# Mutations at the interface of a nanobody with a branched-chain alpha-keto acid dehydrogenase E2 subunit

The starting design was a 124-residue nanobody modelled against a sequence from the Roseobacteraceae branched-chain alpha-keto acid dehydrogenase E2 subunit, possibly a single domain. Both chains are numbered sequentially, without an antibody numbering scheme.

Target sequence: MADEIEILGLGPHGLHLSLGPVTALAPKSLLEREMGTVTEARAMEWAAAQKTELEGALTTLINGGTPQAPFDEMTLETET

Starting nanobody: QVQLQESGGGLVQAGGSLKLSCTASGLISDISLMGWFRQIARKKREFVASISIKRGKTNYLDSVKGRFIISRDDAKNTLYLQMNSLKPEDTAVYYCAAIRIDTDGGRLDIDAYWGQGTQVTVSS

Computed backbone of the complex, before any changes:
């Protein structure tokens, strides 16, 4: 089965996402730039509208690159 | 599809050094990221270090920065972790991990592979 972006939820540091076994963070600064006032509903809608672009951003991060804007502040998370 | 085998663990006194190795075999052509994780007793595995295969970008857990050095020998398909200035809190089972990105068949598959682990024990 092909891996797809899963939106894990809004936490204190931003929106958590996964792509298969890899998790990532869209930090609050990125979200504020994208939507202004950050709420879980707005963050979930923002991510859901851009799943294909987020797949590209996360694969870029896995390959050691820097994603293009607006995803340039995203990072891989350091957890198992 | 991908097998990882760690070696190099053992018992060392605080302040000492060890070098861990991890050899990858099998379908290794699409491995994009390799790294080391560790499991301290009764805790979740924690990330230690990673290196991207194509660009060589490294990332480290803050508490190991400056003490641990991740590197890779592409010809041998072997990942290394040089661990210096070891502390008792570094005691753990260390696992090698690899992330493979596969796009065969027109779909995106991202797989993680793990070694069986090697014990590192740092005595005070």
């Amino acid at each position: 089965m092909a891996d797809e972006i899963e939106i894990l939820g809004l936490g204190p540091h931003g929106l958590h996402l996964s792509l298969g076994p890899v998790t990532a963070l869209a930090p609050k600064s990125l979200l504020e730039r994208e939507m202004g006032t950050v709420t879980e509903a707005r963050a979930m809608e923002w991510a859901a509208a851009q799943k294909t672009e987020l797949e590209g951003a996360l694969t870029t991060l896995i390959n050691g690159g820097t994603p293009q804007a607006p995803f340039d502040e995203m990072t891989l998370e350091t957890e198992t | 599809q991908v097998q990882l085998q760690e070696s190099g663990g053992g018992l060392v006194q605080a302040g000492g050094s060890l070098k861990l190795s991890c050899t990858a075999s099998g379908l290794i052509s699409d491995i994009s990221l390799m790294g080391w994780f560790r499991q301290i007793a009764r805790k979740k595995r924690e990330f230690v270090a990673s290196i991207s295969i194509k660009r060589g970008k490294t990332n480290y857990l803050d508490s190991v920065k400056g003490r641990f050095i991740i590197s890779r020998d592409d010809a041998k398909n072997t990942l290394y972790l040089q661990m210096n200035s070891l502390k008792p809190e570094d005691t753990a089972v260390y696992y090698c991990a690899a992330i493979r990105i596969d796009t065969d068949g027109g779909r995106l598959d991202i797989d993680a592979y793990w070694g069986q682990g090697t014990q590192v024990t740092v005595s005070s």

The nanobody's CDR3 lay across target A2, D3, L19, P21 and V22 and reached helical T59 and I62. CDR1 hydrogen-bonded to target N63, CDR2 rested on the G64 and G65 loop, and the framework met target T78 and T80. All structures and binding effects described here were computed and would need testing in the laboratory. Every mutation was made in the nanobody, and each design was built from, and compared with, the running best.

## S32N

S32N in CDR1 was predicted to boost binding. Asparagine kept the hydrogen bond that serine had made to target N63. Its longer amide may have offered better geometry, although the unchanged contact did not explain the gain. N32 was carried forward.

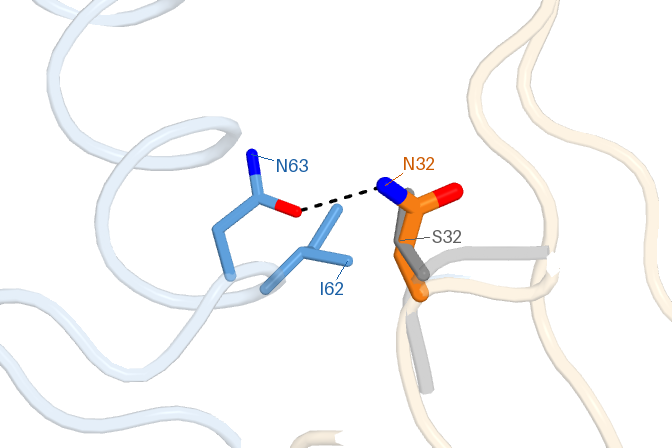
S32N beside target I62 and N63, with the old side chain gray, the new one orange and target residues blue. The close-ups each come from a single predicted structure, whose polar contacts are dashed; the description keeps to bonds found in a majority of the models.

## R55D and I110L

With R55D in CDR2 and I110L in CDR3, computed binding went down sharply, and the pair was discarded. R55 had rested on target G64 and G65, while I110 had packed against target L19, P21 and I62 and hydrogen-bonded through its backbone to D3. The variant could not be placed reliably. Either a short carboxylate beside the glycine loop or a differently branched hydrophobe could have been responsible.

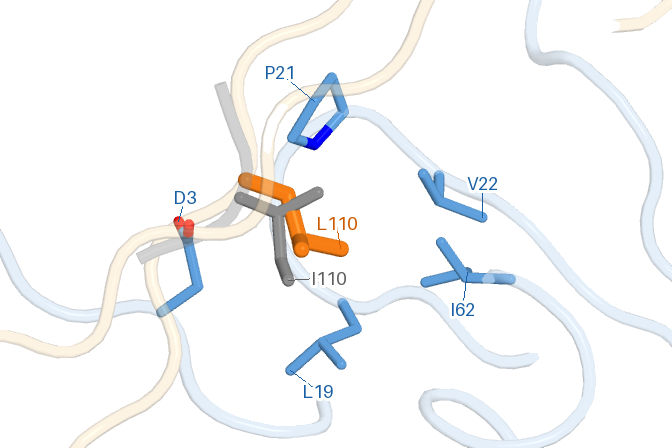
I110L near target D3, L19, P21 and I62.

## S52A and R55L

The CDR2 pair S52A and R55L was predicted to boost binding. S52 had packed on target N63, whereas alanine only grazed I62, N63 and G64. L55 kept arginine's contact with target G64 but lost G65. Less polar side chains may have been cheaper to bury against this stretch, though their separate contributions were unresolved. Both entered the running best.

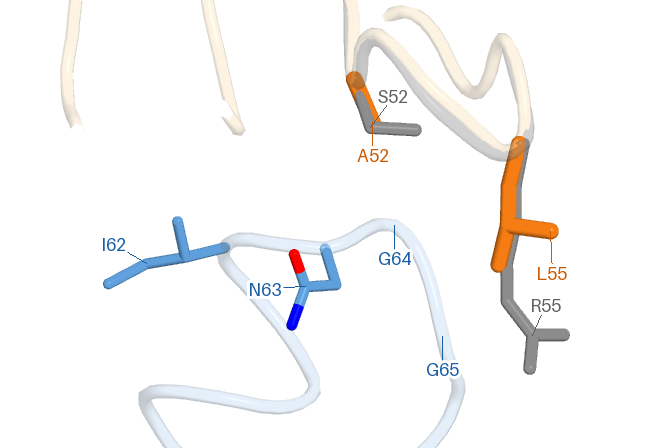
R55L and S52A alongside target I62, N63, G64 and G65.

## L108I and D109E

L108I and D109E, both in CDR3, left computed binding essentially unchanged. I108 preserved the backbone hydrogen bond to target D3 and the contact with T59, but lost L19 and E55. E109 packed on target M1, whereas D109 had sat near the like charge of D3. Relief of repulsion may have offset the lost packing. Neither mutation was kept.

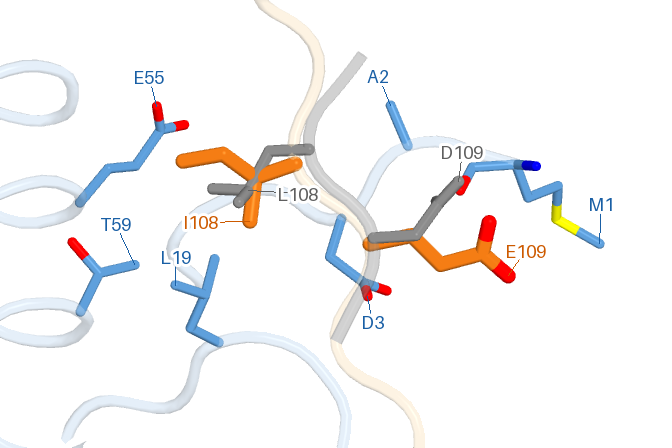
L108I and D109E with target M1, D3, L19, E55 and T59.

## K57R and I110Y

Computed binding went up with K57R in CDR2 and I110Y in CDR3. R57 retained lysine's packing on target G64 and added a hydrogen bond to the G65 backbone, a natural partner for a guanidinium group. Y110 kept the backbone bond to target D3 and the contact with L19, but packed on D3 and G20 in place of P21 and I62.

The pose also shifted. Nanobody F37 gained target P21, nanobody L61 met T80, and nanobody D62 formed a backbone hydrogen bond with T78. Meanwhile nanobody F47 lost target T78, and L108 lost target T59. The benefit may therefore have been spread across the interface. Both mutations were retained.

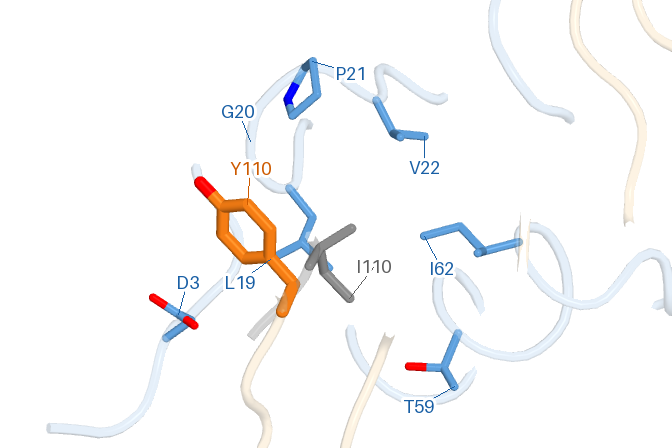
I110Y among target D3, L19, G20, P21 and I62.

## A52F

A52F in CDR2 was predicted to diminish binding severely and was rejected. Alanine had sat at the edge of contact with target I62, N63 and G64, and phenylalanine gave no dependable complex. Since serine and alanine had both fitted, the ring was probably too large for the space.

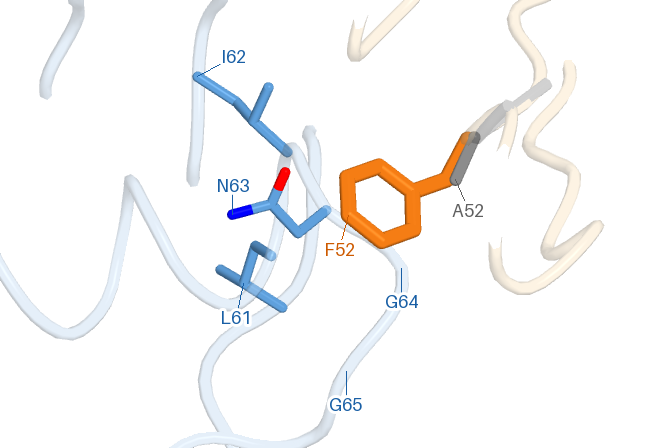
A52F laid onto the earlier pose, beside target I62, N63 and G64.

## L33F and A52V

Combining L33F in CDR1 with A52V in CDR2 sent computed binding far down. L33 had packed on target I62, which A52 also brushed, and the variant's placement was uncertain. Enlarging both side chains may have crowded this end of the helix, but neither could be blamed individually. The running best stood.

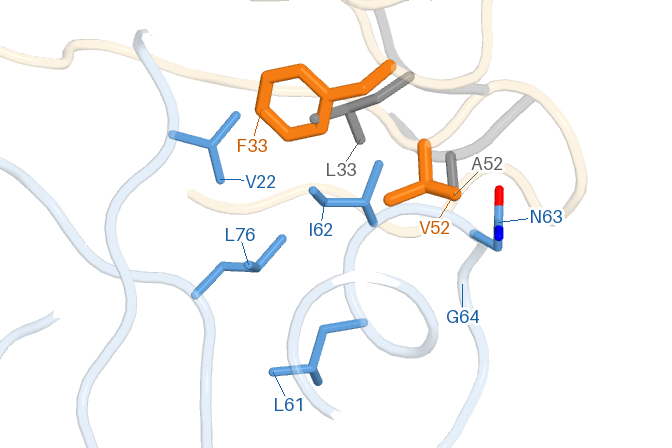
A52V and L33F around target I62, N63 and G64.

## I101F

Computed binding fell steeply with I101F in CDR3, which was not kept. Isoleucine had packed on target L19, T59 and I62, bridging strand and helix. Phenylalanine yielded no convincing pose despite also being hydrophobic, suggesting that size and shape mattered here.

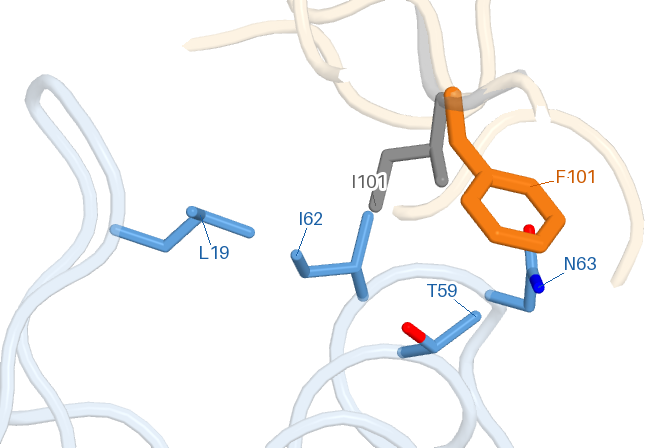
I101F facing target L19, T59 and I62.

## I101Q and Y110K

The CDR3 mutations I101Q and Y110K were predicted to diminish binding greatly. I101 and Y110 had both packed on target L19, and no trustworthy arrangement emerged without them. An amide and a charged amine plausibly suited this largely nonpolar patch poorly, even with acidic target D3 nearby. Both were dropped.

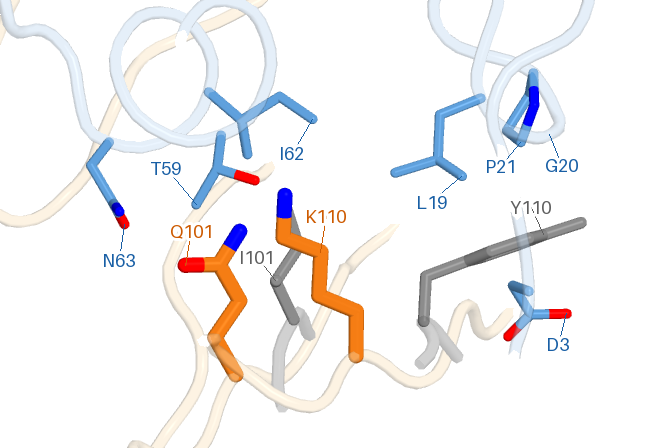
Y110K and I101Q laid onto the earlier pose, near target D3, L19, T59 and I62.

## I99L and I101Y

I99L and I101Y in CDR3 brought a large fall in computed binding and were set aside. I99 had covered target P21 and V22, next to the patch occupied by I101, and the new complex was poorly defined. The result echoed I101F, consistent with a ring fitting badly at 101, although I99L may also have contributed.

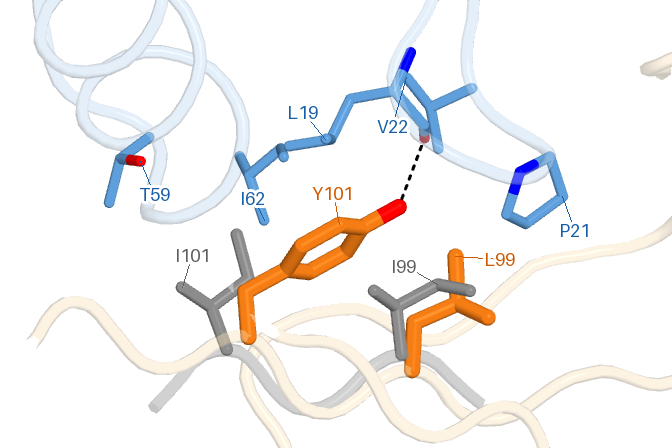
I101Y and I99L with target L19, P21, V22, T59 and I62.

## L33F and S50E

L33F in CDR1 together with S50E in CDR2 was predicted to diminish binding substantially. L33 had lain against target I62, S50 had made no consistent target contact, and the variant lacked a credible pose. This second loss with L33F cast suspicion on the ring, but the added charge was an equally possible cause. Neither was adopted.

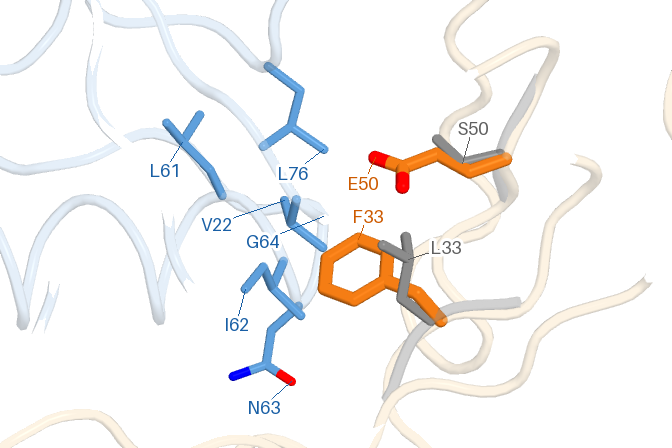
L33F and S50E laid onto the earlier pose, near target V22, I62 and L76.

## L55R and Y110I

When L55R and Y110I restored the starting residues in CDR2 and CDR3, computed binding went down. R55 regained target G65, I110 traded packing on D3 and G20 for P21 and I62, and L108 recovered target T59. However, nanobody F37, L61 and D62 lost their contacts with target P21, T80 and T78. Because R57 was still present, it seemed insufficient to hold those framework contacts without L55, Y110 or both, and these stayed in the running best.

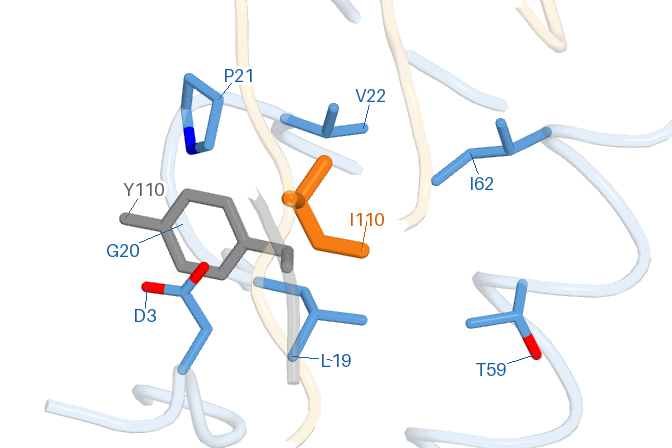
Y110I beside target D3, L19, G20, P21 and I62.

## L33P and R57K

L33P in CDR1 and R57K in CDR2 were predicted to diminish binding heavily and were not retained. L33 had contacted target I62 and R57 the glycine loop, but the variant could not be positioned with confidence. Lysine had been accommodated in earlier designs, so proline, which restricts the backbone, was the likelier cause.

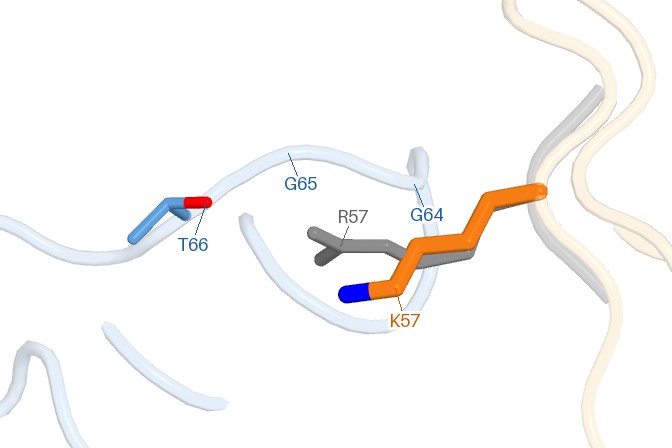
R57K laid onto the earlier pose, next to target G64, G65 and T66.

## N32T and R57E

Computed binding dropped markedly with N32T in CDR1 and R57E in CDR2. N32 and R57 had hydrogen-bonded to target N63 and the G65 backbone, respectively, and their replacements left the pose unresolved. Glutamate cannot donate a hydrogen bond to a backbone carbonyl, and branched threonine may have fitted less well than serine or asparagine. The pair was abandoned.

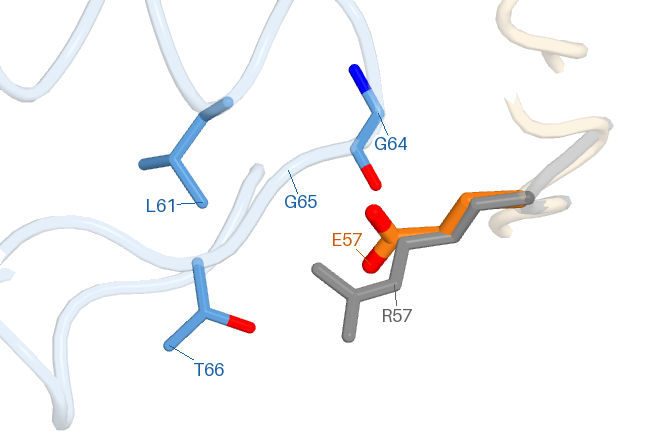
R57E laid onto the earlier pose, by target G64, G65 and T66.

## N59G and L108R

N59G in CDR2 and L108R in CDR3 drove computed binding strongly down and were rejected. Nanobody N59 had only skimmed target L76 and T78, while L108 had packed on target L19 and E55. No reliable complex was obtained. Glycine may have loosened CDR2, or arginine may have disrupted nonpolar packing despite the acidic residues nearby.

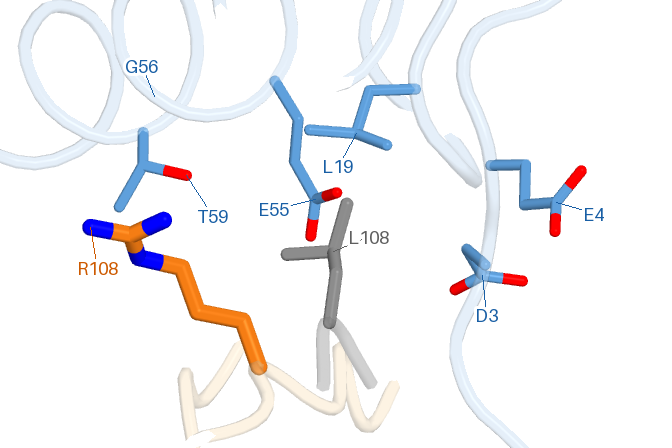
L108R among target D3, E4, L19 and E55.

## N59L and I101V

N59L in CDR2 and I101V in CDR3 were predicted to boost binding. Leucine turned a marginal contact into hydrophobic packing on target L76. Valine gave up target L19 but kept T59 and I62, in line with a preference for compact aliphatic residues. Nanobody N32 gained packing on target N63 and F47 regained T78. Nanobody D62 exchanged its hydrogen bonds with target T78 for a backbone bond to E79, and nanobody L61 left T80. Both mutations were kept, with their individual effects unknown.

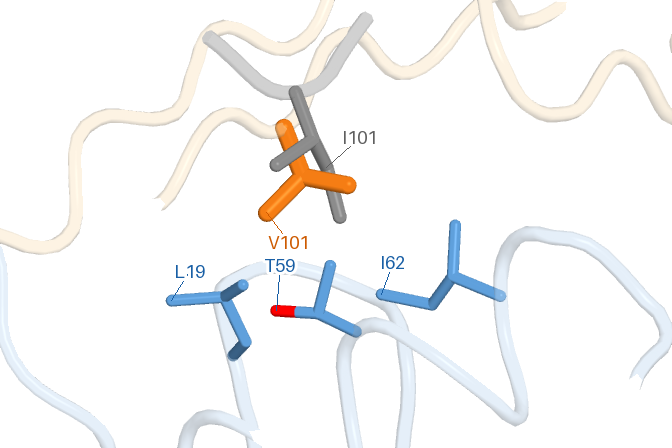
I101V against target L19, T59 and I62.

## The resulting design

The best design overall carried S32N, S52A, R55L, K57R, N59L, I101V and I110Y. Its predicted binding was far stronger than that of the start, and its interface was modelled with confidence.

Final nanobody: QVQLQESGGGLVQAGGSLKLSCTASGLISDINLMGWFRQIARKKREFVASIAIKLGRTLYLDSVKGRFIISRDDAKNTLYLQMNSLKPEDTAVYYCAAIRVDTDGGRLDYDAYWGQGTQVTVSS

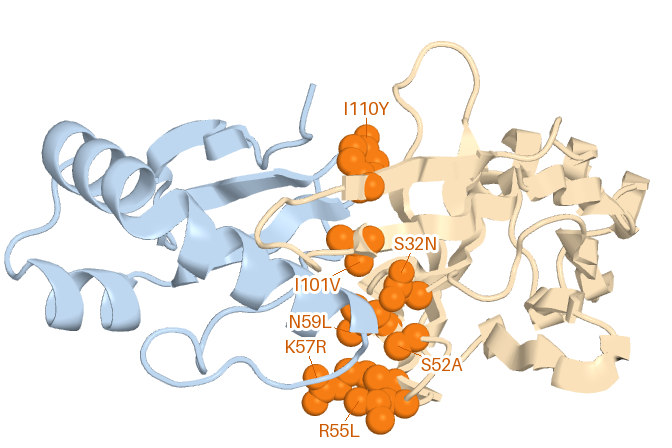
The final complex, with the target pale blue, the nanobody pale orange and the mutated side chains as orange spheres.

## What the target wanted from a binder

The predictions favored nonpolar coverage of target L19, P21, V22, T59 and I62. Nanobody L33, I99, V101 and L108 supplied aliphatic side chains, supported by F37 and W114 on target P21. Y110 spanned target D3, L19 and G20 while its backbone bonded to D3.

Around target N63 and G64, they favored asparagine at nanobody position 32, a small residue at 52, leucine at 55 and arginine at 57, which in the final model bonded to the G64 backbone. Leucine at 59 and framework F47, L61 and D62 extended the interface to target L76, T78 and E79.

The clearest features to avoid were aromatic rings at 52 and 101, as phenylalanine alone sharply lowered computed binding at each. Evidence against ring or proline residues at 33, acids at 50, 55 and 57, glutamine at 101 and positive charges at 108 and 110 was less direct, because those mutations appeared only in pairs.